Point edits in a nanobody directed at a MurNAc-LAA domain-containing protein

Target, a MurNAc-LAA domain-containing protein from the Terrabacteria group: MFLNNRDIKGIVVDAGHGGSDPGAISNGIYEKDLNLKAANYMYKRLQELGIPSVITRDTDQTLSREERLDIMNNSFGNGRDVIILSNHINSGGGEGQSVTK

Starting nanobody, numbered sequentially along the chain: QVQLVESGGGLVQAGGSLRLSCAASGSISNAIILGWYRQAPGKQRELVAVILFGSITLYADSVEGRSTISSDNAKNTVYLQLSSLKPEDTAVYYCNAELLSAGGEPEIYEYWGQGTQVTVSS

Structure prediction before any mutation:
């Protein structure tokens, strides 16, 4: 049984930054690491809920813009029935999130 | 530690509506996931609705078109509006929040309320 399965093919979970791109850095905490933790948690939960999903990265790795866009656009296609969950968490405790429908 | 307290349940006639509230004792603005689940006697707890990364809402097929999940971060409250209620919606409804810690080593903490009973009579 899938949530909202009538109109959604799948969800791409995007962990922003990564590898040599740390994102924001504050108090010794890298944005890339917060983003990865949140994305891995979200991906695991979506899998448990039976929601078709992929993740752009599940480790601390560098993704080029082209690699990231390929995953986003080609995992489930690039129509309006694919949700992109991009999460960029500031290392100072703030949270920035973006969603493309 | 965050505590979640549900309210707004009760007895309602089939075809009626209810709004459930979940008050959090702390901030929910950093939620990875906010959700509502339900459990009928003798059944497993099942997902009803979820907010992902504070923006995307998803609904179980059984309530799609008859429910709305929302949050008010200023009030640290999550809502579930249920309409066109059916006897099959009878259950204890539980609030869930999964929150990312902002300090020290990042951690995600999972919180549950104690539930509010919804009973739909025919």
């Amino acid at each position: 049984m899938f949530l909202n399965n009538r109109d959604i093919k799948g969800i791409v979970v995007d962990a922003g930054h990564g590898g040599s791109d740390p994102g924001a850095i504050s108090n010794g905490i890298y944005e890339k690491d917060l983003n990865l933790k949140a994305a891995n948690y979200m991906y695991k939960r979506l899998q448990e809920l039976g929601i078709p999903s992929v993740i752009t990265r599940d480790t601390d790795q560098t993704l080029s813009r082209e690699e990231r866009l390929d995953i986003m656009n080609n995992s489930f296609g690039n129509g309006r029935d694919v949700i992109i969950l991009s999460n960029h968490i500031n290392s100072g405790g703030g949270e920035g999130q973006s969603v493309t429908k | 530690q965050v505590q979640l307290v549900e309210s707004g349940g009760g007895l309602v006639q089939a075809g009626g509506s209810l709004r459930l509230s979940c008050a959090a004792s702390g901030s929910i603005s950093n939620a990875i996931i906010l959700g509502w689940y339900r459990q009928a006697p003798g059944k497993q707890r099942e997902l009803v609705a979820v907010i992902l990364f504070g923006s995307i809402t998803l609904y179980a097929d059984s309530v799609e078109g008859r429910s709305t999940i929302s949050s008010d971060n200023a009030k640290n409250t999550v809502y579930l509006q249920l309409s066109s209620l059916k006897p099959e919606d009878t259950a204890v409804y539980y609030c869930n929040a999964e929150l990312l810690s902002a300090g020290g080593e990042p951690e995600i903490y999972e919180y549950w309320g104690q539930g509010t009973q919804v009973t739909v009579s025919s």

All structures and binding effects below are computed estimates, and none has been measured.

Mutant 1. E98P and G104A alter CDR3, where Glu98 hydrogen-bonds to target Tyr41 and forms a salt bridge with Arg45, and Gly104 grazes target Ile29. Here the edits raise predicted binding, and both enter the working design. Pro98 keeps only packing against Tyr41, while Ala104 remains peripheral. Both may stiffen the loop, but their contributions cannot be separated.

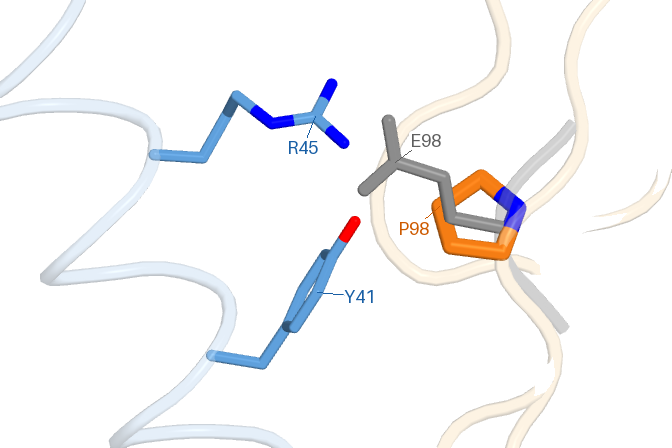
E98P beside target Tyr41 and Arg45, with the old side chain gray, the new one orange and target residues blue. Throughout, dashed lines are the polar contacts of just the one model drawn; some don't hold up in repeat predictions, and the text doesn't count them.

Mutant 2. P106L replaces a CDR3 proline lying against target Asp33, Leu34 and Lys37. The binder bearing it is predicted to engage the target less tightly than the working design does. Leu106 reaches Lys37, Ala38 and Ile89, but binder Ile32 loses Ala38 and Tyr41. Proline may hold a loop shape that suits neighboring contacts.

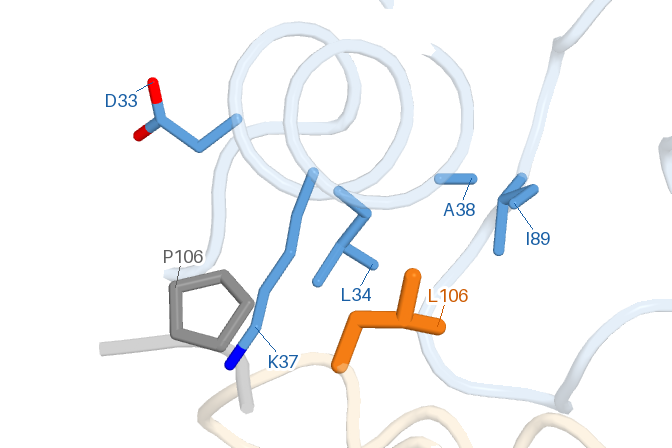
P106L with target Asp33, Leu34, Lys37, Ala38 and Ile89.

Mutant 3. V50S changes a CDR2 valine that skims target Leu49, and I108T a CDR3 isoleucine resting on target Lys37 and Tyr41. The pair is likely a large setback. No reliable bound arrangement emerges. Either hydroxyl could be unwelcome in place of nonpolar surface.

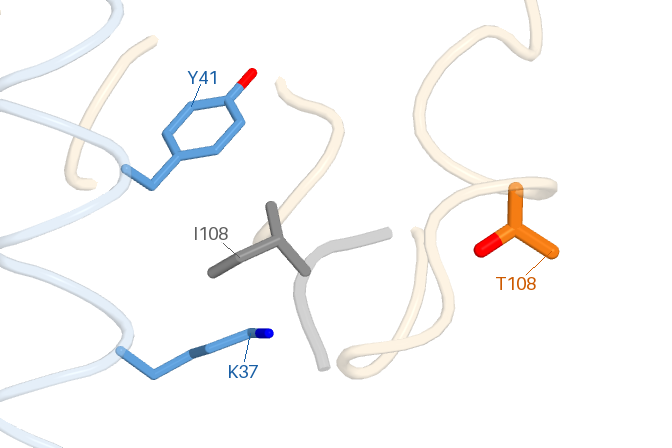
I108T laid onto the working design's pose, with target Lys37 and Tyr41.

Mutant 4. Y59F removes the hydroxyl from a CDR2 tyrosine that brushes target Met1 and Phe2. With this edit, the modelled interaction is essentially undisturbed, and the working design stays as it is. Phe59 still brushes Met1, so the hydroxyl appears dispensable.

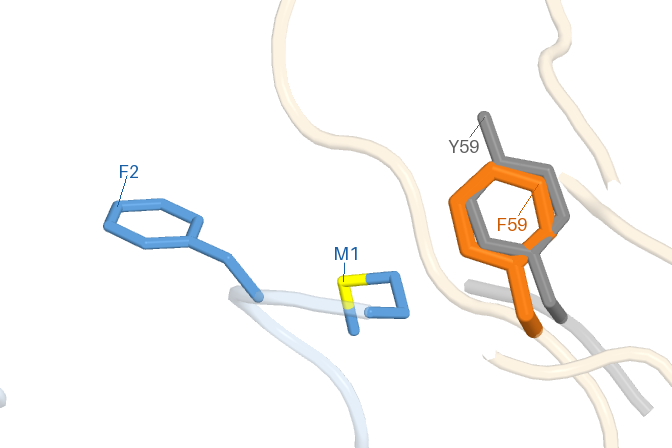
Y59F near target Met1 and Phe2.

Mutant 5. L100I shifts the branch point of a CDR3 leucine contacting target Leu34, Lys37 and Ile89. The computed call is no real difference, and the edit is not retained. Ile100 keeps these partners and adds Ala38, suggesting that the patch accepts either aliphatic shape.

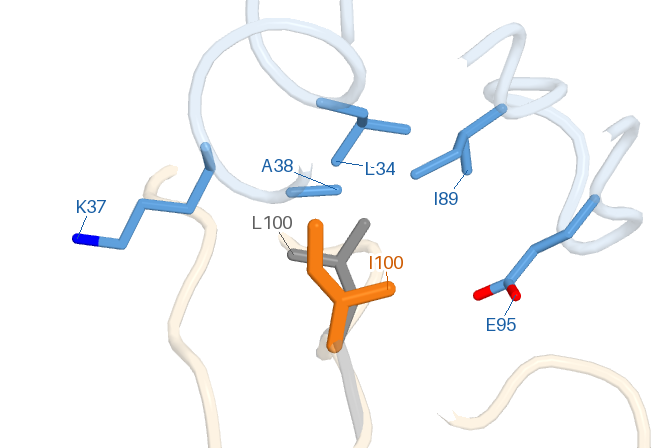
L100I among target Leu34, Lys37, Ala38 and Ile89.

Mutant 6. I56V shortens a CDR2 side chain seated on the target's strand residues Ile83 and Val99. This variant's predicted binding is on par with that of the working design, which is unchanged. Val56 reaches both residues, so the extra carbon seems unnecessary.

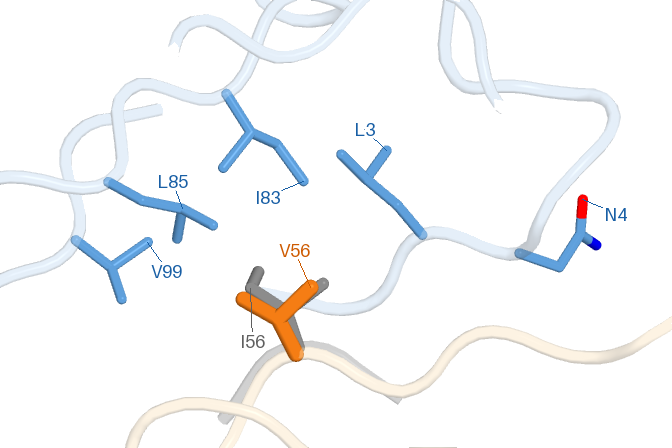
I56V with target Ile83, Leu85 and Val99.

Mutant 7. L58Q and P106N introduce amides where CDR2 Leu58 meets target Met1, Leu3 and Ile51, and CDR3 Pro106 meets target Asp33, Leu34 and Lys37. Here the edits sharply lower predicted binding. The complex cannot be modelled with confidence. Lost hydrophobic packing, a looser CDR3 or both may be responsible.

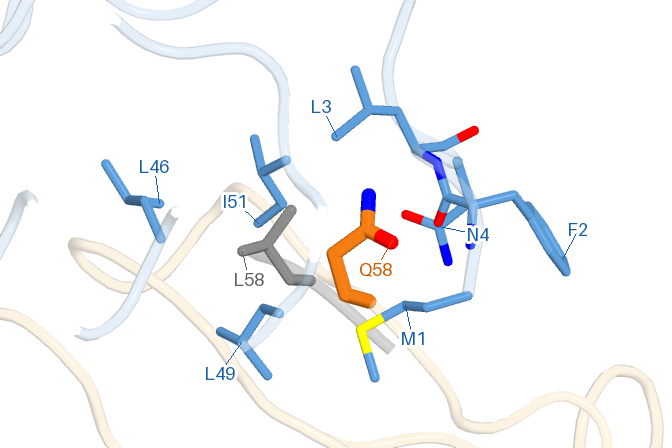
L58Q with nearby target residues, including Met1, Leu3 and Ile51.

Mutant 8. L100G and I108V trim two CDR3 residues, Leu100 on target Leu34, Lys37 and Ile89, and Ile108 on target Lys37 and Tyr41. The binder bearing them is expected to engage far less tightly than the working design does. Its placement is uncertain. Together the edits probably leave too little bulk against the target helix.

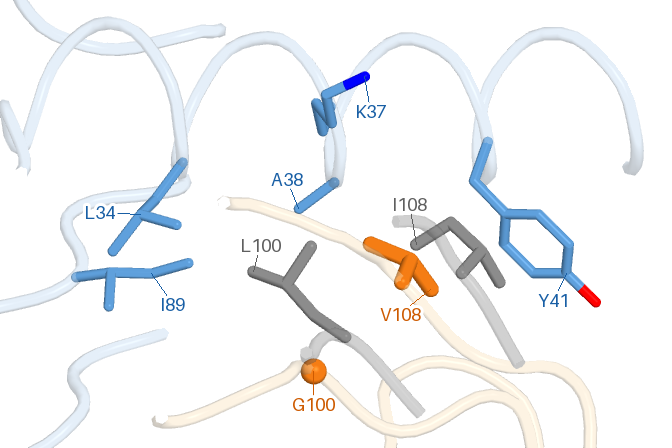
I108V and L100G with target Leu34, Lys37, Tyr41 and Ile89.

Mutant 9. I33L reshapes a CDR1 residue that now packs only against target Arg45. It is likely an improvement, and it joins the working design. Leu33 touches both Tyr41 and Arg45. Elsewhere, binder Leu47 gains Arg45, Leu58 gains Ile11 and the Tyr59 backbone bonds to Asn5, although Tyr37 loses a hydrogen bond to Arg45. Branching farther from the backbone may fit this helix face better.

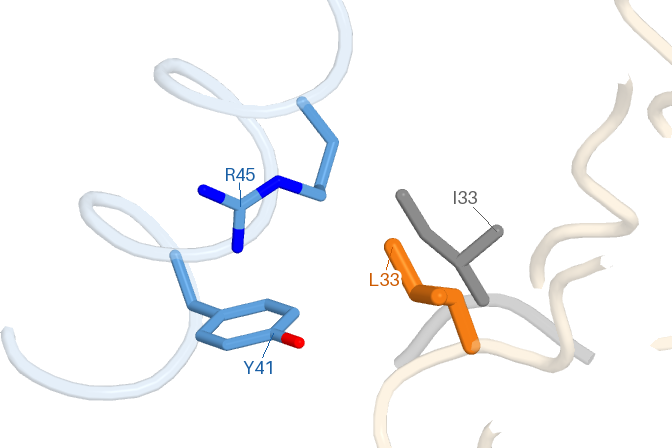
I33L beside target Tyr41 and Arg45.

Mutant 10. N96T and I108R act on CDR3, where Asn96 hydrogen-bonds to target Tyr41 and Ile108 lies on target Lys37 and Tyr41. Due to these edits, the predicted interaction is severely undermined. No dependable complex is obtained. Arginine would bring positive charge close to Lys37, and threonine may miss the hydrogen bond.

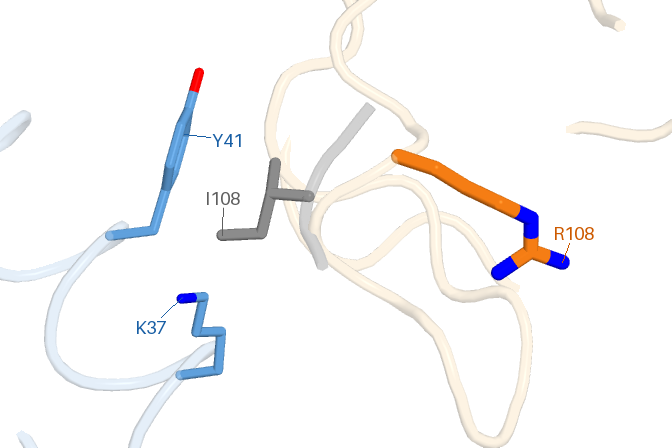
I108R laid onto the working design's pose, with target Lys37 and Tyr41.

Mutant 11. L100S and S101T change adjacent CDR3 residues, with Leu100 covering target Leu34, Lys37 and Ile89, and Ser101 just reaching Leu34. The computed call is much worse. The binder finds no convincing placement. Loss of hydrophobic bulk at position 100, as in mutant 8, is a plausible cause, though neither mutant isolates it.

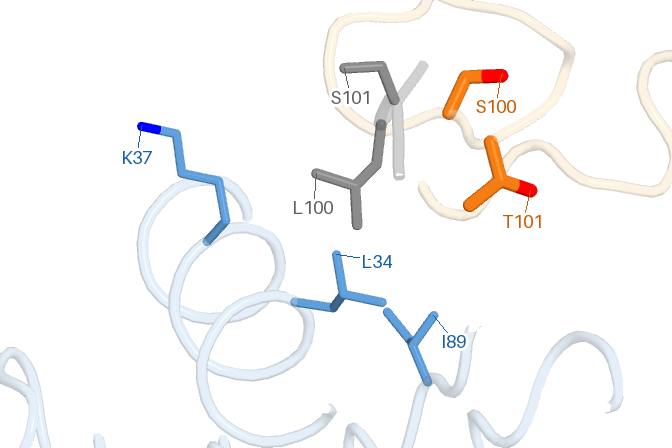
L100S and S101T laid onto the working design's pose, with target Leu34, Lys37 and Ile89.

Mutant 12. I32L alters a CDR1 contact with target Ala38 and Met42, and A102R a CDR3 alanine lightly touching target Ile29, Leu34 and Ser91. This variant's predicted binding roughly matches that of the working design, and neither edit is kept. Leu32 adds Tyr41, while Arg102 bonds to the Asn90 backbone and meets Gly93. The cost of ordering a flexible arginine may offset these gains.

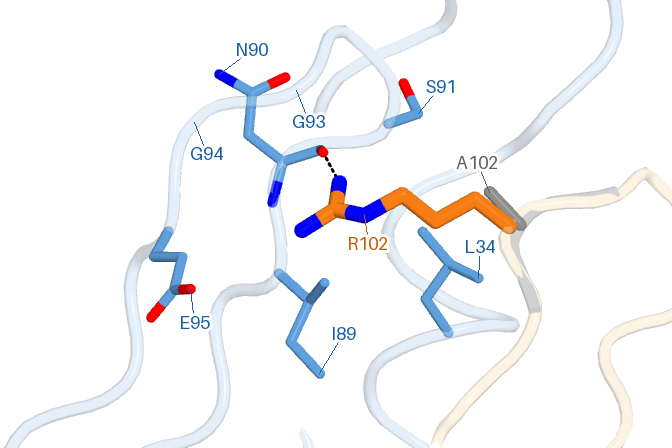
A102R near target Leu34, Asn90, Ser91 and Gly93.

Mutant 13. I56V returns at the CDR2 contact with target Ile83 and Val99, alongside I108F at the CDR3 contact with target Lys37 and Tyr41. Here the edits raise predicted binding, and both are carried forward. Val56 keeps its partners, whereas Phe108 spans Leu34, Lys37, Ala38, Tyr41 and Ile89. Binder Tyr37 also gains hydrogen bonds to Arg45 and Glu48. Because I56V alone was neutral earlier, the aromatic ring filling this patch is the probable source.

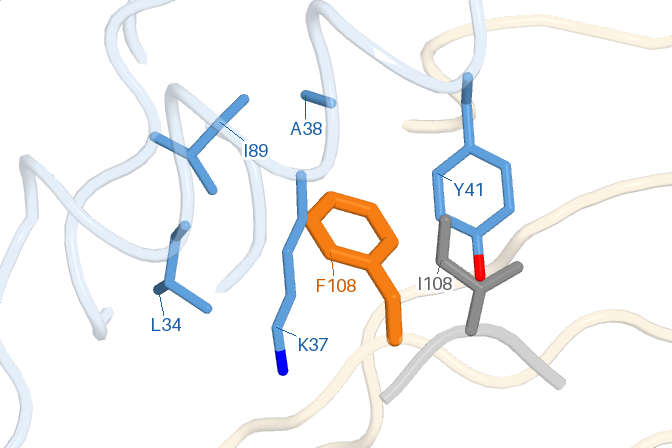
I108F among target Leu34, Lys37, Ala38, Tyr41 and Ile89.

Mutant 14. Y59H replaces the CDR2 tyrosine whose backbone hydrogen-bonds to target Asn5. The binder bearing it is predicted to engage about as tightly as the working design, which stands. His59 lacks that bond and only skims Leu49. As with Y59F, the position seems to contribute little.

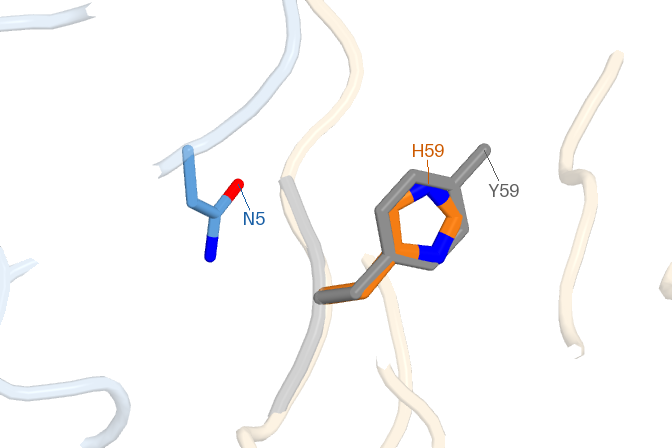
Y59H near target Asn5.

Mutant 15. L58I changes a CDR2 leucine packed against target Ile11, and A104E a CDR3 alanine whose backbone bonds to target Asn27. The pair is likely a setback. Ile58 lies against Leu3, Leu49 and Ile51 instead, Glu104 loses the backbone bond, and binder Val56 leaves Ile83. Either edit could be shifting the fit.

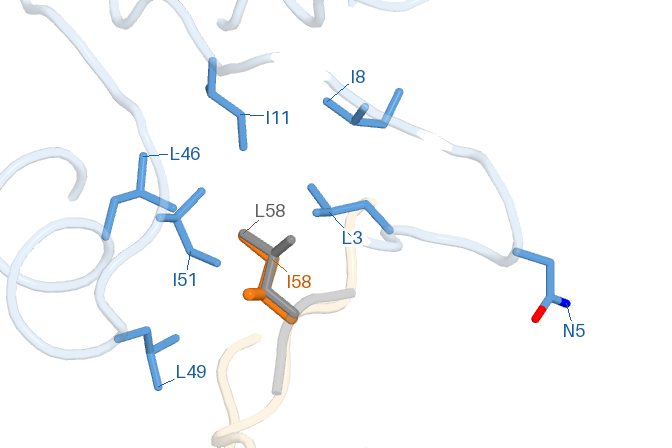
L58I with target Leu3, Ile11, Leu49 and Ile51.

Mutant 16. I32L and P106A affect CDR1 Ile32, now on target Ala38 and Tyr41, and CDR3 Pro106, now on target Ile29 and Ser91. Due to these edits, the modelled interaction is greatly undermined. Leu32 trades Tyr41 for Met42 and Gln97, Ala106 merely grazes Leu34 and Lys37, and binder Leu33 loses Tyr41 and Met42. Since mutant 12 tolerated I32L, losing the proline is the likelier, though unproven, cause.

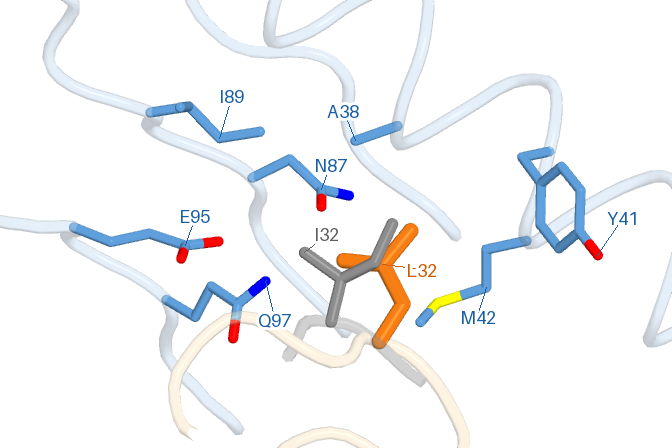
I32L with target Ala38, Tyr41, Met42 and Gln97.

Mutant 17. L33F enlarges the CDR1 leucine on target Tyr41, Met42 and Arg45, while E105R reverses a CDR3 charge at the fringe of target Ile29. The computed call is worse. Phe33 loses Met42, binder Asn96 loses a hydrogen bond to Arg45, and Arg105 stays marginal. The ring may be too bulky, although an effect of charge cannot be excluded.

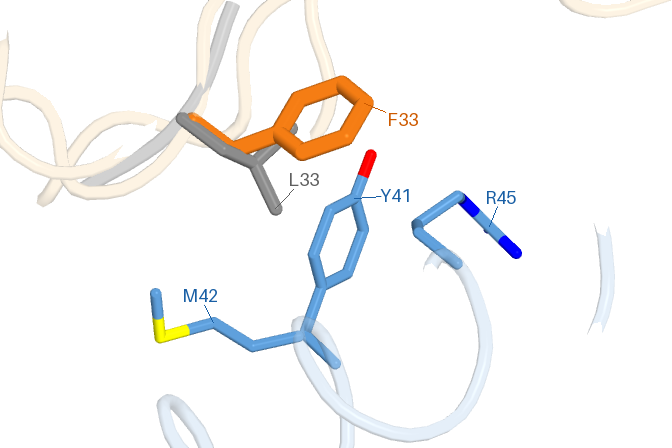
L33F beside target Tyr41, Met42 and Arg45.

The best design overall is mutant 13, carrying I33L, I56V, E98P, G104A and I108F. Its interface is modelled with confidence, and its predicted binding far exceeds that of the starting nanobody.

Final design: QVQLVESGGGLVQAGGSLRLSCAASGSISNAILLGWYRQAPGKQRELVAVILFGSVTLYADSVEGRSTISSDNAKNTVYLQLSSLKPEDTAVYYCNAPLLSAGAEPEFYEYWGQGTQVTVSS

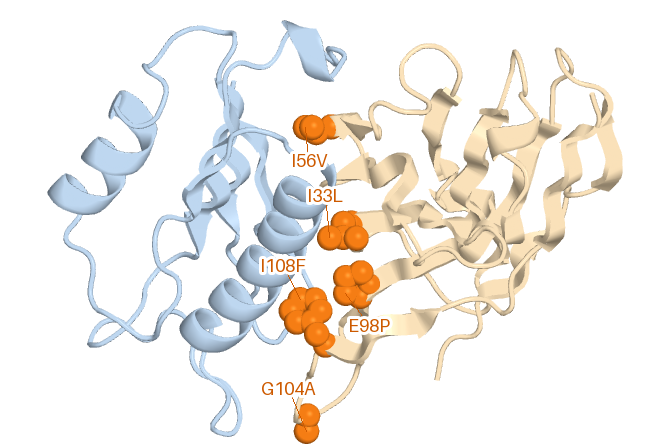
The final complex, with the target pale blue, the binder pale orange and side chains that differ from the start as orange spheres.

The predictions favor hydrophobic coverage of the target helix running from Leu34 to Leu49. On the binder, this means phenylalanine at 108, leucine at 33, leucine or isoleucine at 100, an aliphatic residue at 32, and prolines at 98 and 106. Binder Phe53, never varied, and valine or isoleucine at 56 cover the target's strands, with Leu58 on target Ile11. Polar contacts complete the modelled interface: binder Tyr37, Asn96 and Glu110 engage target Arg45, and binder Glu107 pairs with target Lys37. Binder position 59 tolerates other aromatic residues.

The predictions disfavor replacing binder Pro106 or Leu58, enlarging Leu33, and placing smaller, polar or charged side chains at 100 or 108. Apart from P106L, these cautions rest on paired edits, so individual responsibility remains uncertain.